# Fitting an antibody to a charged DUF3006 surface

How do you grip a surface where acids and bases sit side by side? The DUF3006 domain-containing protein from Gemmiger presents mixed charges on its strands and loops, next to an arginine-rich helical stretch. A side chain that attracts one residue may repel its neighbor, and burying either costs it contact with water.

The target: MLCSVDRITPRTVYLEDEEGRTLTVAPDQLAPGVAEGDLVRQESDNLWHTDPAATEARRARIRARLDRLNRKEP

The starting antibody Fv: VH: EVQLQQSGAELVKPGASVKLSCTASGFDFEVYRLHWVKQRPEQGLEWIGRIYVFGGWTRYDPKFQGKATITADTSSNSAYLQVSSLTSEDTAVYYCARTDKKISAMDYWGQGTSVTVSS VL: DIQMTQTTSSLSASLGDRVTISCRASQDVDDELNWYQQKPDGTVKLLIYYNDNLQSGVPSRFSGSGSGTDYSLTISNLEQEDVATYFCQQYHQYPYTFGGGTKLEIK

Modelled complex:
Amino acid sequence: MLCSVDRITPRTVYLEDEEGRTLTVAPDQLAPGVAEGDLVRQESDNLWHTDPAATEARRARIRARLDRLNRKEP
Amino acid sequence: EVQLQQSGAELVKPGASVKLSCTASGFDFEVYRLHWVKQRPEQGLEWIGRIYVFGGWTRYDPKFQGKATITADTSSNSAYLQVSSLTSEDTAVYYCARTDKKISAMDYWGQGTSVTVSS
Amino acid sequence: DIQMTQTTSSLSASLGDRVTISCRASQDVDDELNWYQQKPDGTVKLLIYYNDNLQSGVPSRFSGSGSGTDYSLTISNLEQEDVATYFCQQYHQYPYTFGGGTKLEIK
């Protein structure tokens, strides 16, 4: 299951699933280097790891959409 | 110094749209979240939504889904709020604010933009 | 949605007084509760975040307390500059709702 990292706090990590529902996990369930805005998957070690390809693909898609919405000189 | 400078007051007709701007300076705009908040006369504050500027990732209060559109332009260090199909219920002051990366709070606010919807 | 209630809409106190402004959430917000000050000119600033953490540059006479659904802002030794409307906000789950505000006046 692919989730986005919405917010990381000292007590709680807030993930969002593909349908926009919130899932909460403990901070120690994140693999090292996971950051807000990442797309993550739970791996066989039961930790949530960044999916770098999916993260970059989402960022590119969102950037293209914003460029269309802003379509004019700054 | 941190600044969020908002665009000037708007007087608009029902049924039209308005696009408000919020221009950042004094911090790395791209790595922050920007929020928009509505304050109607004699009423409290309503959170509209936010954008994570770098990724363009938005989240809205369901009440504003389809009514409000939040965008950002990193080349101009600006975030925008578009409010469509204006009615008298949209007459309000609109604030932009950023979320500090280290805290879950809106630590700096723009000065507000007054929008008046009048026939 | 989590509803935030500030039952006192207006409060009048004297210089040097200690006042407490209450905020109740319709469900547990796990200390993810912020307080904001809105001056009469419309200027808004953060006072308290995560229930009881004082924002940098805010005088120590402001403090937050509470847990679960019940939270309070206390202002000790009131000064003239404290004339404002105070809002609580939950930052626990979307949408990040605000209380209705408590207007503080100095008599």

Every structure and binding effect here is computed, with nothing measured. Numbering runs sequentially along each chain. Antibody residues are marked heavy or light, and the parent is the best design so far.

## The acidic loop and nearby strands

What does heavy p.Phe54Gly/p.Lys101Arg do? Heavy Phe54 rests against target Arg59, while heavy Lys101 has no lasting contact. The design is predicted to bind better and becomes the parent. Heavy Gly54 gives up its contact, but heavy Arg101 lies against target Ala35, hydrogen-bonds to the Glu36 backbone and pairs with Asp38. Arginine's branched tip probably suits this acidic loop.

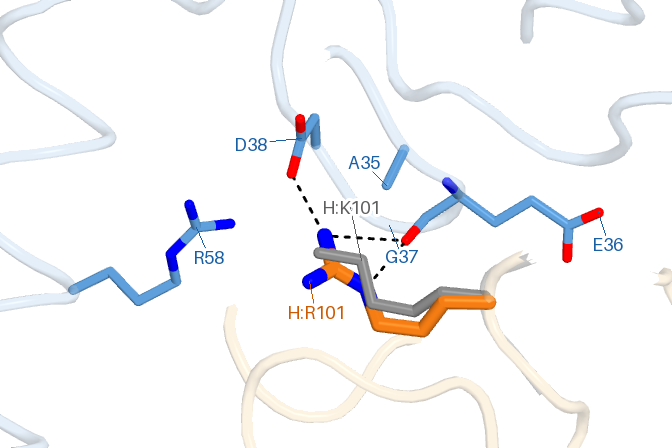
Heavy p.Lys101Arg near target Ala35, Glu36 and Asp38, with the old side chain gray, the new one orange and target residues blue. Each close-up shows one of several predicted models, with close polar atoms joined by dashes; the text goes by what most predictions agree on, which may be fewer bonds.

How about heavy p.Ser104Glu with light p.Glu32Tyr? Heavy Ser104 hydrogen-bonds to target Glu36, and light Glu32 touches target Thr9 and bonds to Tyr14. The calculation strongly disfavors the pair. Heavy Glu104 finds target Arg7, but light Tyr32 only grazes the surface and the pose shifts. The new salt bridge apparently cannot replace the lost hydrogen bonds.

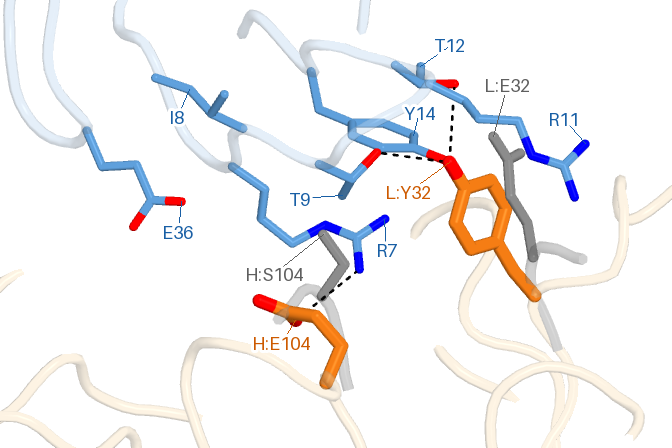
Light p.Glu32Tyr and heavy p.Ser104Glu near target Arg7, Tyr14 and Glu36.

What follows from heavy p.Gly55Leu with light p.Tyr96Phe? Heavy Gly55 has no stable partner, and light Tyr96 leans on target Arg7. The pair is predicted to boost binding and is kept. Light Phe96 preserves its contact, while heavy Leu55 meets target Leu39, plausibly sheltering a greasy patch from water.

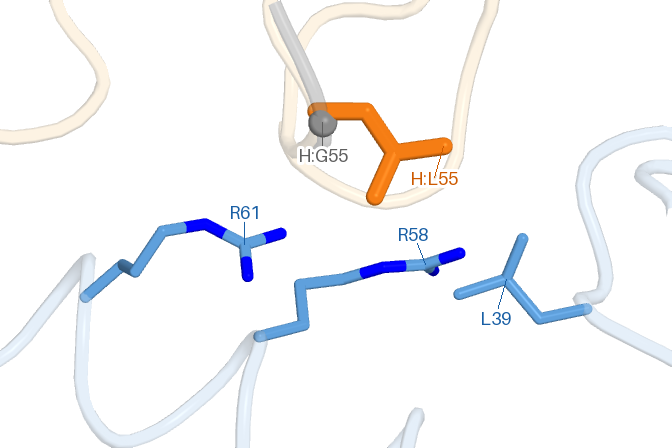
Heavy p.Gly55Leu beside target Leu39 and Arg58.

What happens with heavy p.Arg33Tyr/p.Tyr52Asn/p.Trp57Leu and light p.His92Lys? In that order, the old residues pair with target Asp6 and Glu36, bond to Ser4 and Asp6, cover Ser4, Glu18 and Leu39, and bond to Arg7 and Tyr14. The calculation favors this design, making it the parent. In a shifted pose, heavy Tyr33 covers target Glu36 and Gly37, heavy Asn52 bonds to Gly37, and heavy Leu57 meets Arg58. Light Lys92 keeps the backbone bond to target Arg7, and heavy Glu30 now pairs with target Arg63. The gain may reflect the overall refit.

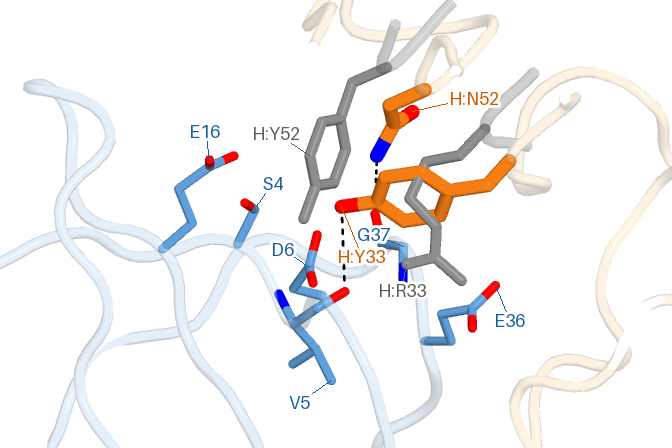
Heavy p.Arg33Tyr/p.Tyr52Asn near target Val5, Asp6, Glu36 and Gly37.

Where does heavy p.Leu55Ala/p.Arg101Lys lead? Heavy Leu55 touches target Leu39 and Arg58, and heavy Arg101 holds Ala35, Glu36 and Asp38. The design is predicted to bind far worse. Main-chain bonds survive, but the alanine loses leucine's packing and the lysine misses target Asp38, suggesting that positive charge alone is insufficient.

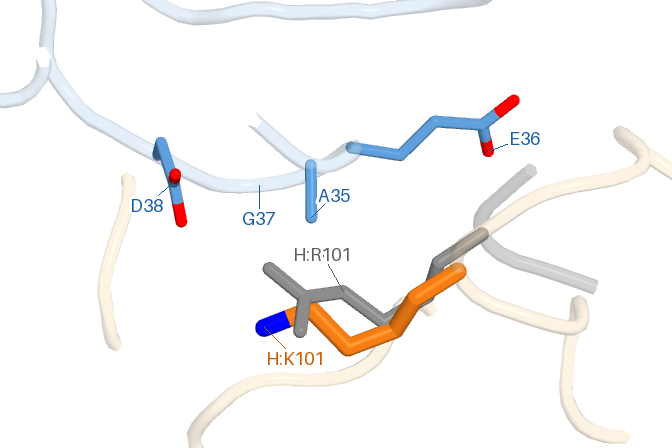
Heavy p.Arg101Lys beside target Glu36 and Asp38.

## The helix edge and the basic loop

What comes of heavy p.Gly54Tyr/p.Ile103Val with light p.Asp30Thr/p.Tyr50Gln? The first three old residues only brush the target, whereas light Tyr50 covers target Thr9 and Pro10 and bonds to Arg11. These substitutions are predicted to diminish binding sharply. Heavy Tyr54 reaches target Leu39, Arg58 and Arg61 as the pose moves, and light Gln50 retains only Pro10. Added bulk or the missing light-chain ring could be responsible.

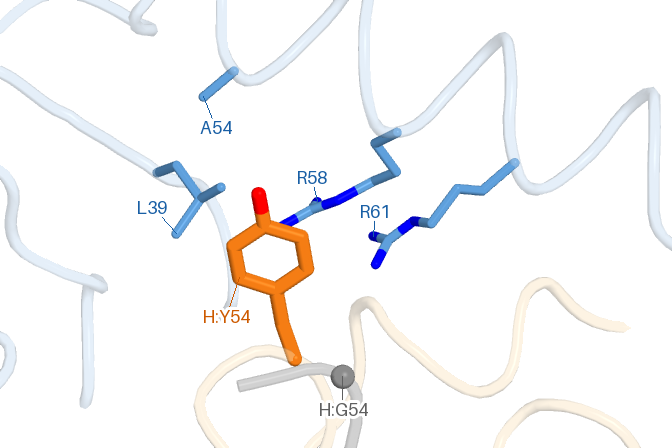
Heavy p.Gly54Tyr near target Leu39, Arg58 and Arg61.

Does heavy p.Thr58Ile/p.Asp100Asn matter? Heavy Thr58 has no regular contact, and heavy Asp100 skims target Glu36. The design is predicted to bind better and takes over as parent. Neither new residue gains a partner, so direct contacts do not explain this. Removing a negative charge near the acidic loop may help.

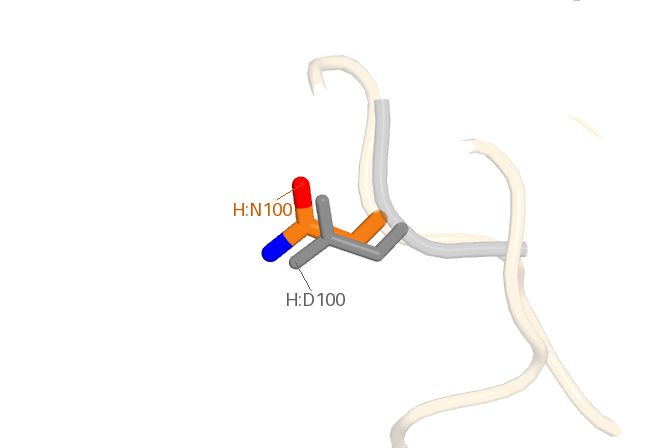
Heavy p.Asp100Asn, with no target residue close enough to draw.

What about light p.Asp30Glu/p.Tyr94Phe? Light Asp30 grazes target Arg11, and light Tyr94 touches and hydrogen-bonds to target Asp6. Predicted binding is essentially unchanged, so the parent stays. Light Glu30 finds no partner and light Phe94 sits against target Asp6 and Arg7, suggesting that the hydroxyl is dispensable.

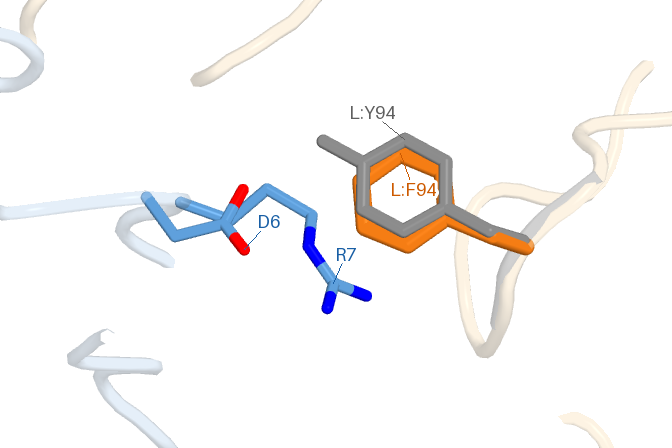
Light p.Tyr94Phe beside target Asp6 and Arg7.

How does heavy p.Gly54Asp/p.Arg101Tyr fare? Heavy Gly54 lies loosely by the helix, while heavy Arg101 grips the loop from target Ala35 to Asp38. The pair is heavily disfavored by the calculation. Heavy Asp54 bridges to target Arg59 and Arg63, but the pose shifts and heavy Tyr101 merely rests on Glu36. Losing the arginine's bonds likely outweighs the new pairing.

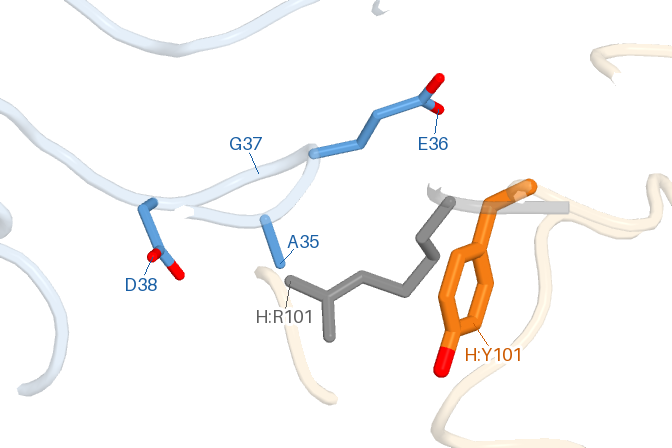
Heavy p.Arg101Tyr near target Glu36 and Asp38.

## Around the rim

What is the effect of heavy p.Arg59Ala with light p.Asp31Ser? The old residues form salt bridges with target Glu16 and Arg11, respectively. Predicted binding holds about level, and the parent remains. Both bridges vanish, so they probably contribute little, perhaps because water competes for them.

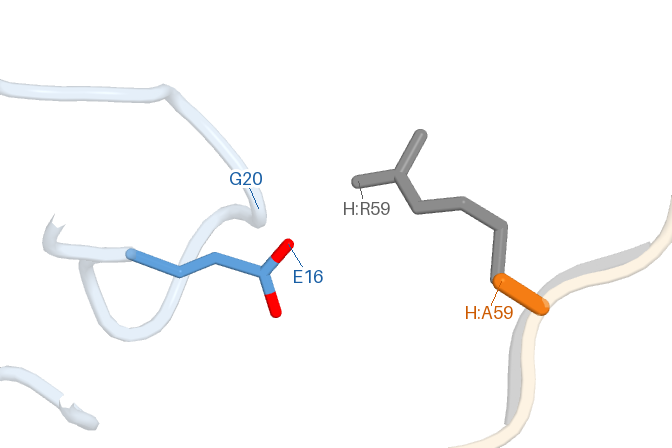
Heavy p.Arg59Ala near target Glu16 and Gly20.

And heavy p.Glu30Gln/p.Leu55Glu/p.Arg101His/p.Ser104Gln? In order, the old residues engage target Arg63; Gly37, Leu39 and Arg58; the acidic loop; and Arg7, Ile8 and Glu36. The design is predicted to bind much worse. Heavy Gln104 keeps serine's contacts, and heavy Glu55 trades target Leu39 and Arg58 for Arg59. Heavy Gln30 and His101 hardly reach the target. Any of these losses could contribute.

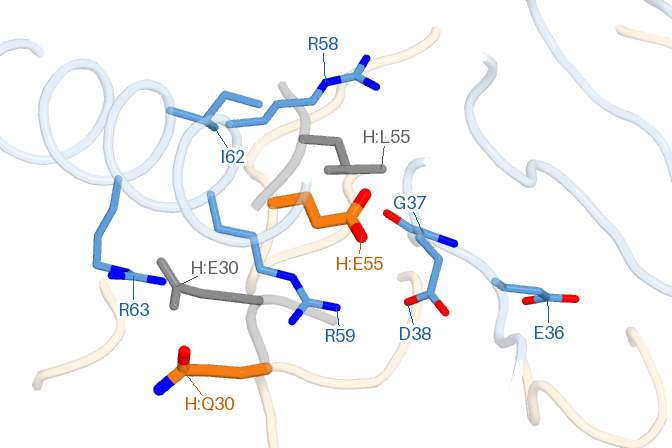
Heavy p.Leu55Glu/p.Glu30Gln near target Gly37, Arg59 and Arg63.

## The strand face and the Pro10 turn

How does heavy p.Leu57Gln with light p.Tyr50Ile compare? Heavy Leu57 skims target Ser4 and Glu16, and light Tyr50 spans Thr9 to Arg11. The calculation strongly disfavors the design. Heavy Gln57 gains a hydrogen bond to target Ser4, but light Ile50 holds only Pro10, probably lacking tyrosine's reach.

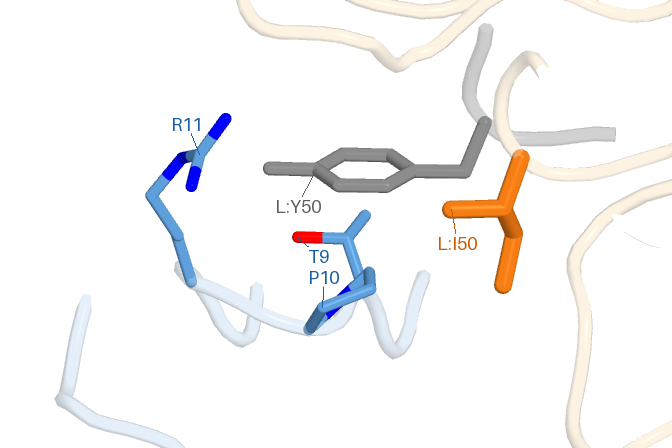
Light p.Tyr50Ile beside target Thr9, Pro10 and Arg11.

What does light p.Tyr50Leu/p.Tyr94Lys bring? These tyrosines hold target Thr9 to Arg11 and target Asp6, respectively. The pair is predicted to diminish binding greatly. Light Leu50 keeps the packing but loses the Arg11 bond. Light Lys94 pairs with target Asp6 and Glu16 yet crowds the positive Arg7, which may cancel the benefit.

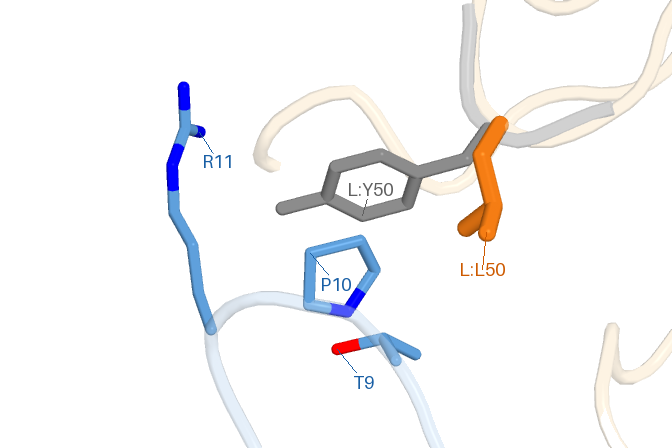
Light p.Tyr50Leu beside target Thr9, Pro10 and Arg11.

Where does light p.Tyr50Ile/p.Phe96Leu land? Light Tyr50 covers the turn at target Pro10, and light Phe96 lies against target Arg7. The design is predicted to bind far worse. Its placement is too uncertain to interpret, though flat rings generally suit proline and arginine.

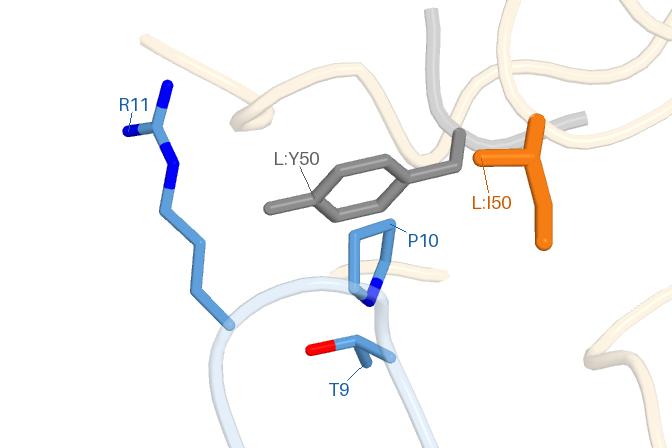
Light p.Tyr50Ile with target Thr9, Pro10 and Arg11.

## From the strands to the helix

What results from heavy p.Tyr33Phe/p.Gly54Ser/p.Leu55Gln/p.Ile103His? Heavy Tyr33 rests on target Glu36, heavy Leu55 on Gly37, Leu39 and Arg58, and the other two touch only lightly. The set is strongly disfavored by the calculation. Heavy Phe33 moves to target Asp6, and heavy Gln55 bonds to Gly37 but releases Arg58, while the others stay marginal. Poorer packing is a possible cause.

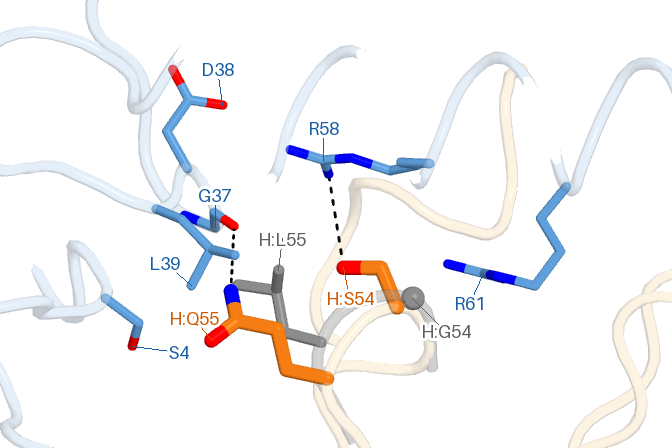
Heavy p.Leu55Gln/p.Gly54Ser near target Gly37, Leu39 and Arg58.

What of heavy p.Tyr33Pro/p.Leu57Gly/p.Ile103Val with light p.Tyr94Arg? Heavy Tyr33 contacts target Glu36, light Tyr94 contacts Asp6, and the other two sit loosely. Predicted binding falls steeply. Heavy Pro33 still meets target Glu36, but heavy Gly57 loses touch. Light Arg94 pairs with target Asp6 and Glu16, apparently displacing heavy Arg50 from Glu16, and may be repelled by Arg7.

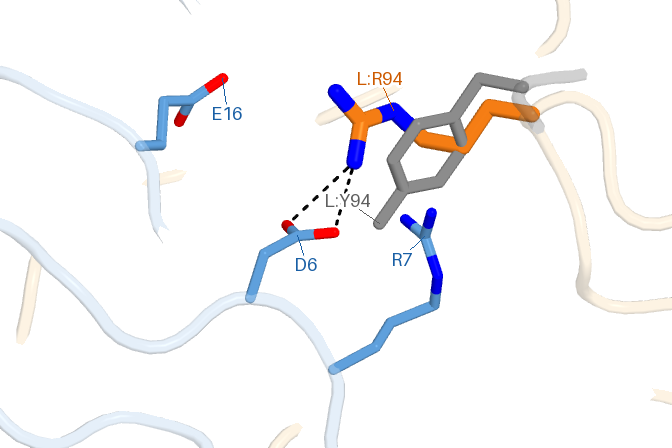
Light p.Tyr94Arg among target Asp6, Arg7 and Glu16.

How does heavy p.Gly56Tyr with light p.Tyr94Ser turn out? Heavy Gly56 grazes target Ile62, and light Tyr94 bonds to target Asp6. The calculation sees little difference, leaving the parent in place. Heavy Tyr56 spreads over target Ile62, Arg65 and Leu66, while light Ser94 loses contact. The effects may offset each other, or both may be small.

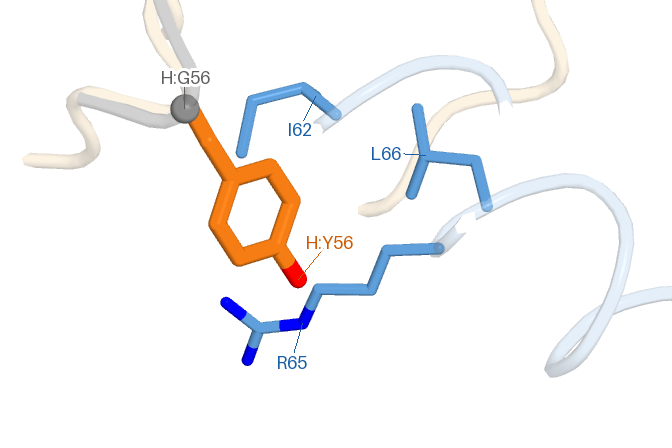
Heavy p.Gly56Tyr against target Ile62, Arg65 and Leu66.

## What this surface asks for

The best design carries heavy p.Arg33Tyr/p.Tyr52Asn/p.Phe54Gly/p.Gly55Leu/p.Trp57Leu/p.Thr58Ile/p.Asp100Asn/p.Lys101Arg and light p.His92Lys/p.Tyr96Phe. It is predicted to bind far better than the start, with a confidently modelled interface.

Its sequence: VH: EVQLQQSGAELVKPGASVKLSCTASGFDFEVYYLHWVKQRPEQGLEWIGRINVGLGLIRYDPKFQGKATITADTSSNSAYLQVSSLTSEDTAVYYCARTNRKISAMDYWGQGTSVTVSS VL: DIQMTQTTSSLSASLGDRVTISCRASQDVDDELNWYQQKPDGTVKLLIYYNDNLQSGVPSRFSGSGSGTDYSLTISNLEQEDVATYFCQQYKQYPFTFGGGTKLEIK

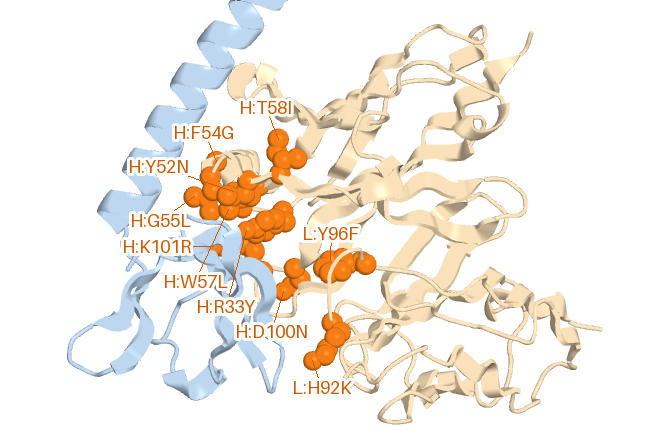
The final complex, with the target pale blue, the antibody pale orange and substituted side chains as orange spheres.

Substitutions always came in groups, so individual roles remain inferences. The predictions favor arginine at heavy 101 for target Glu36 and Asp38, leucine at heavy 55 for Leu39 and Arg58, and tyrosine at light 50 for Thr9 through Arg11. They also favor keeping glycine at heavy 54, tyrosine at heavy 33 over target Glu36, glutamate at light 32 for Tyr14, and an aromatic ring at light 96 against Arg7.

Heavy 59 and light 31 look flexible, and light 94 tolerates the neutral residues tried. The predictions argue against a positive charge there, close to target Arg7, and against trading close packing and hydrogen bonds for extra salt bridges.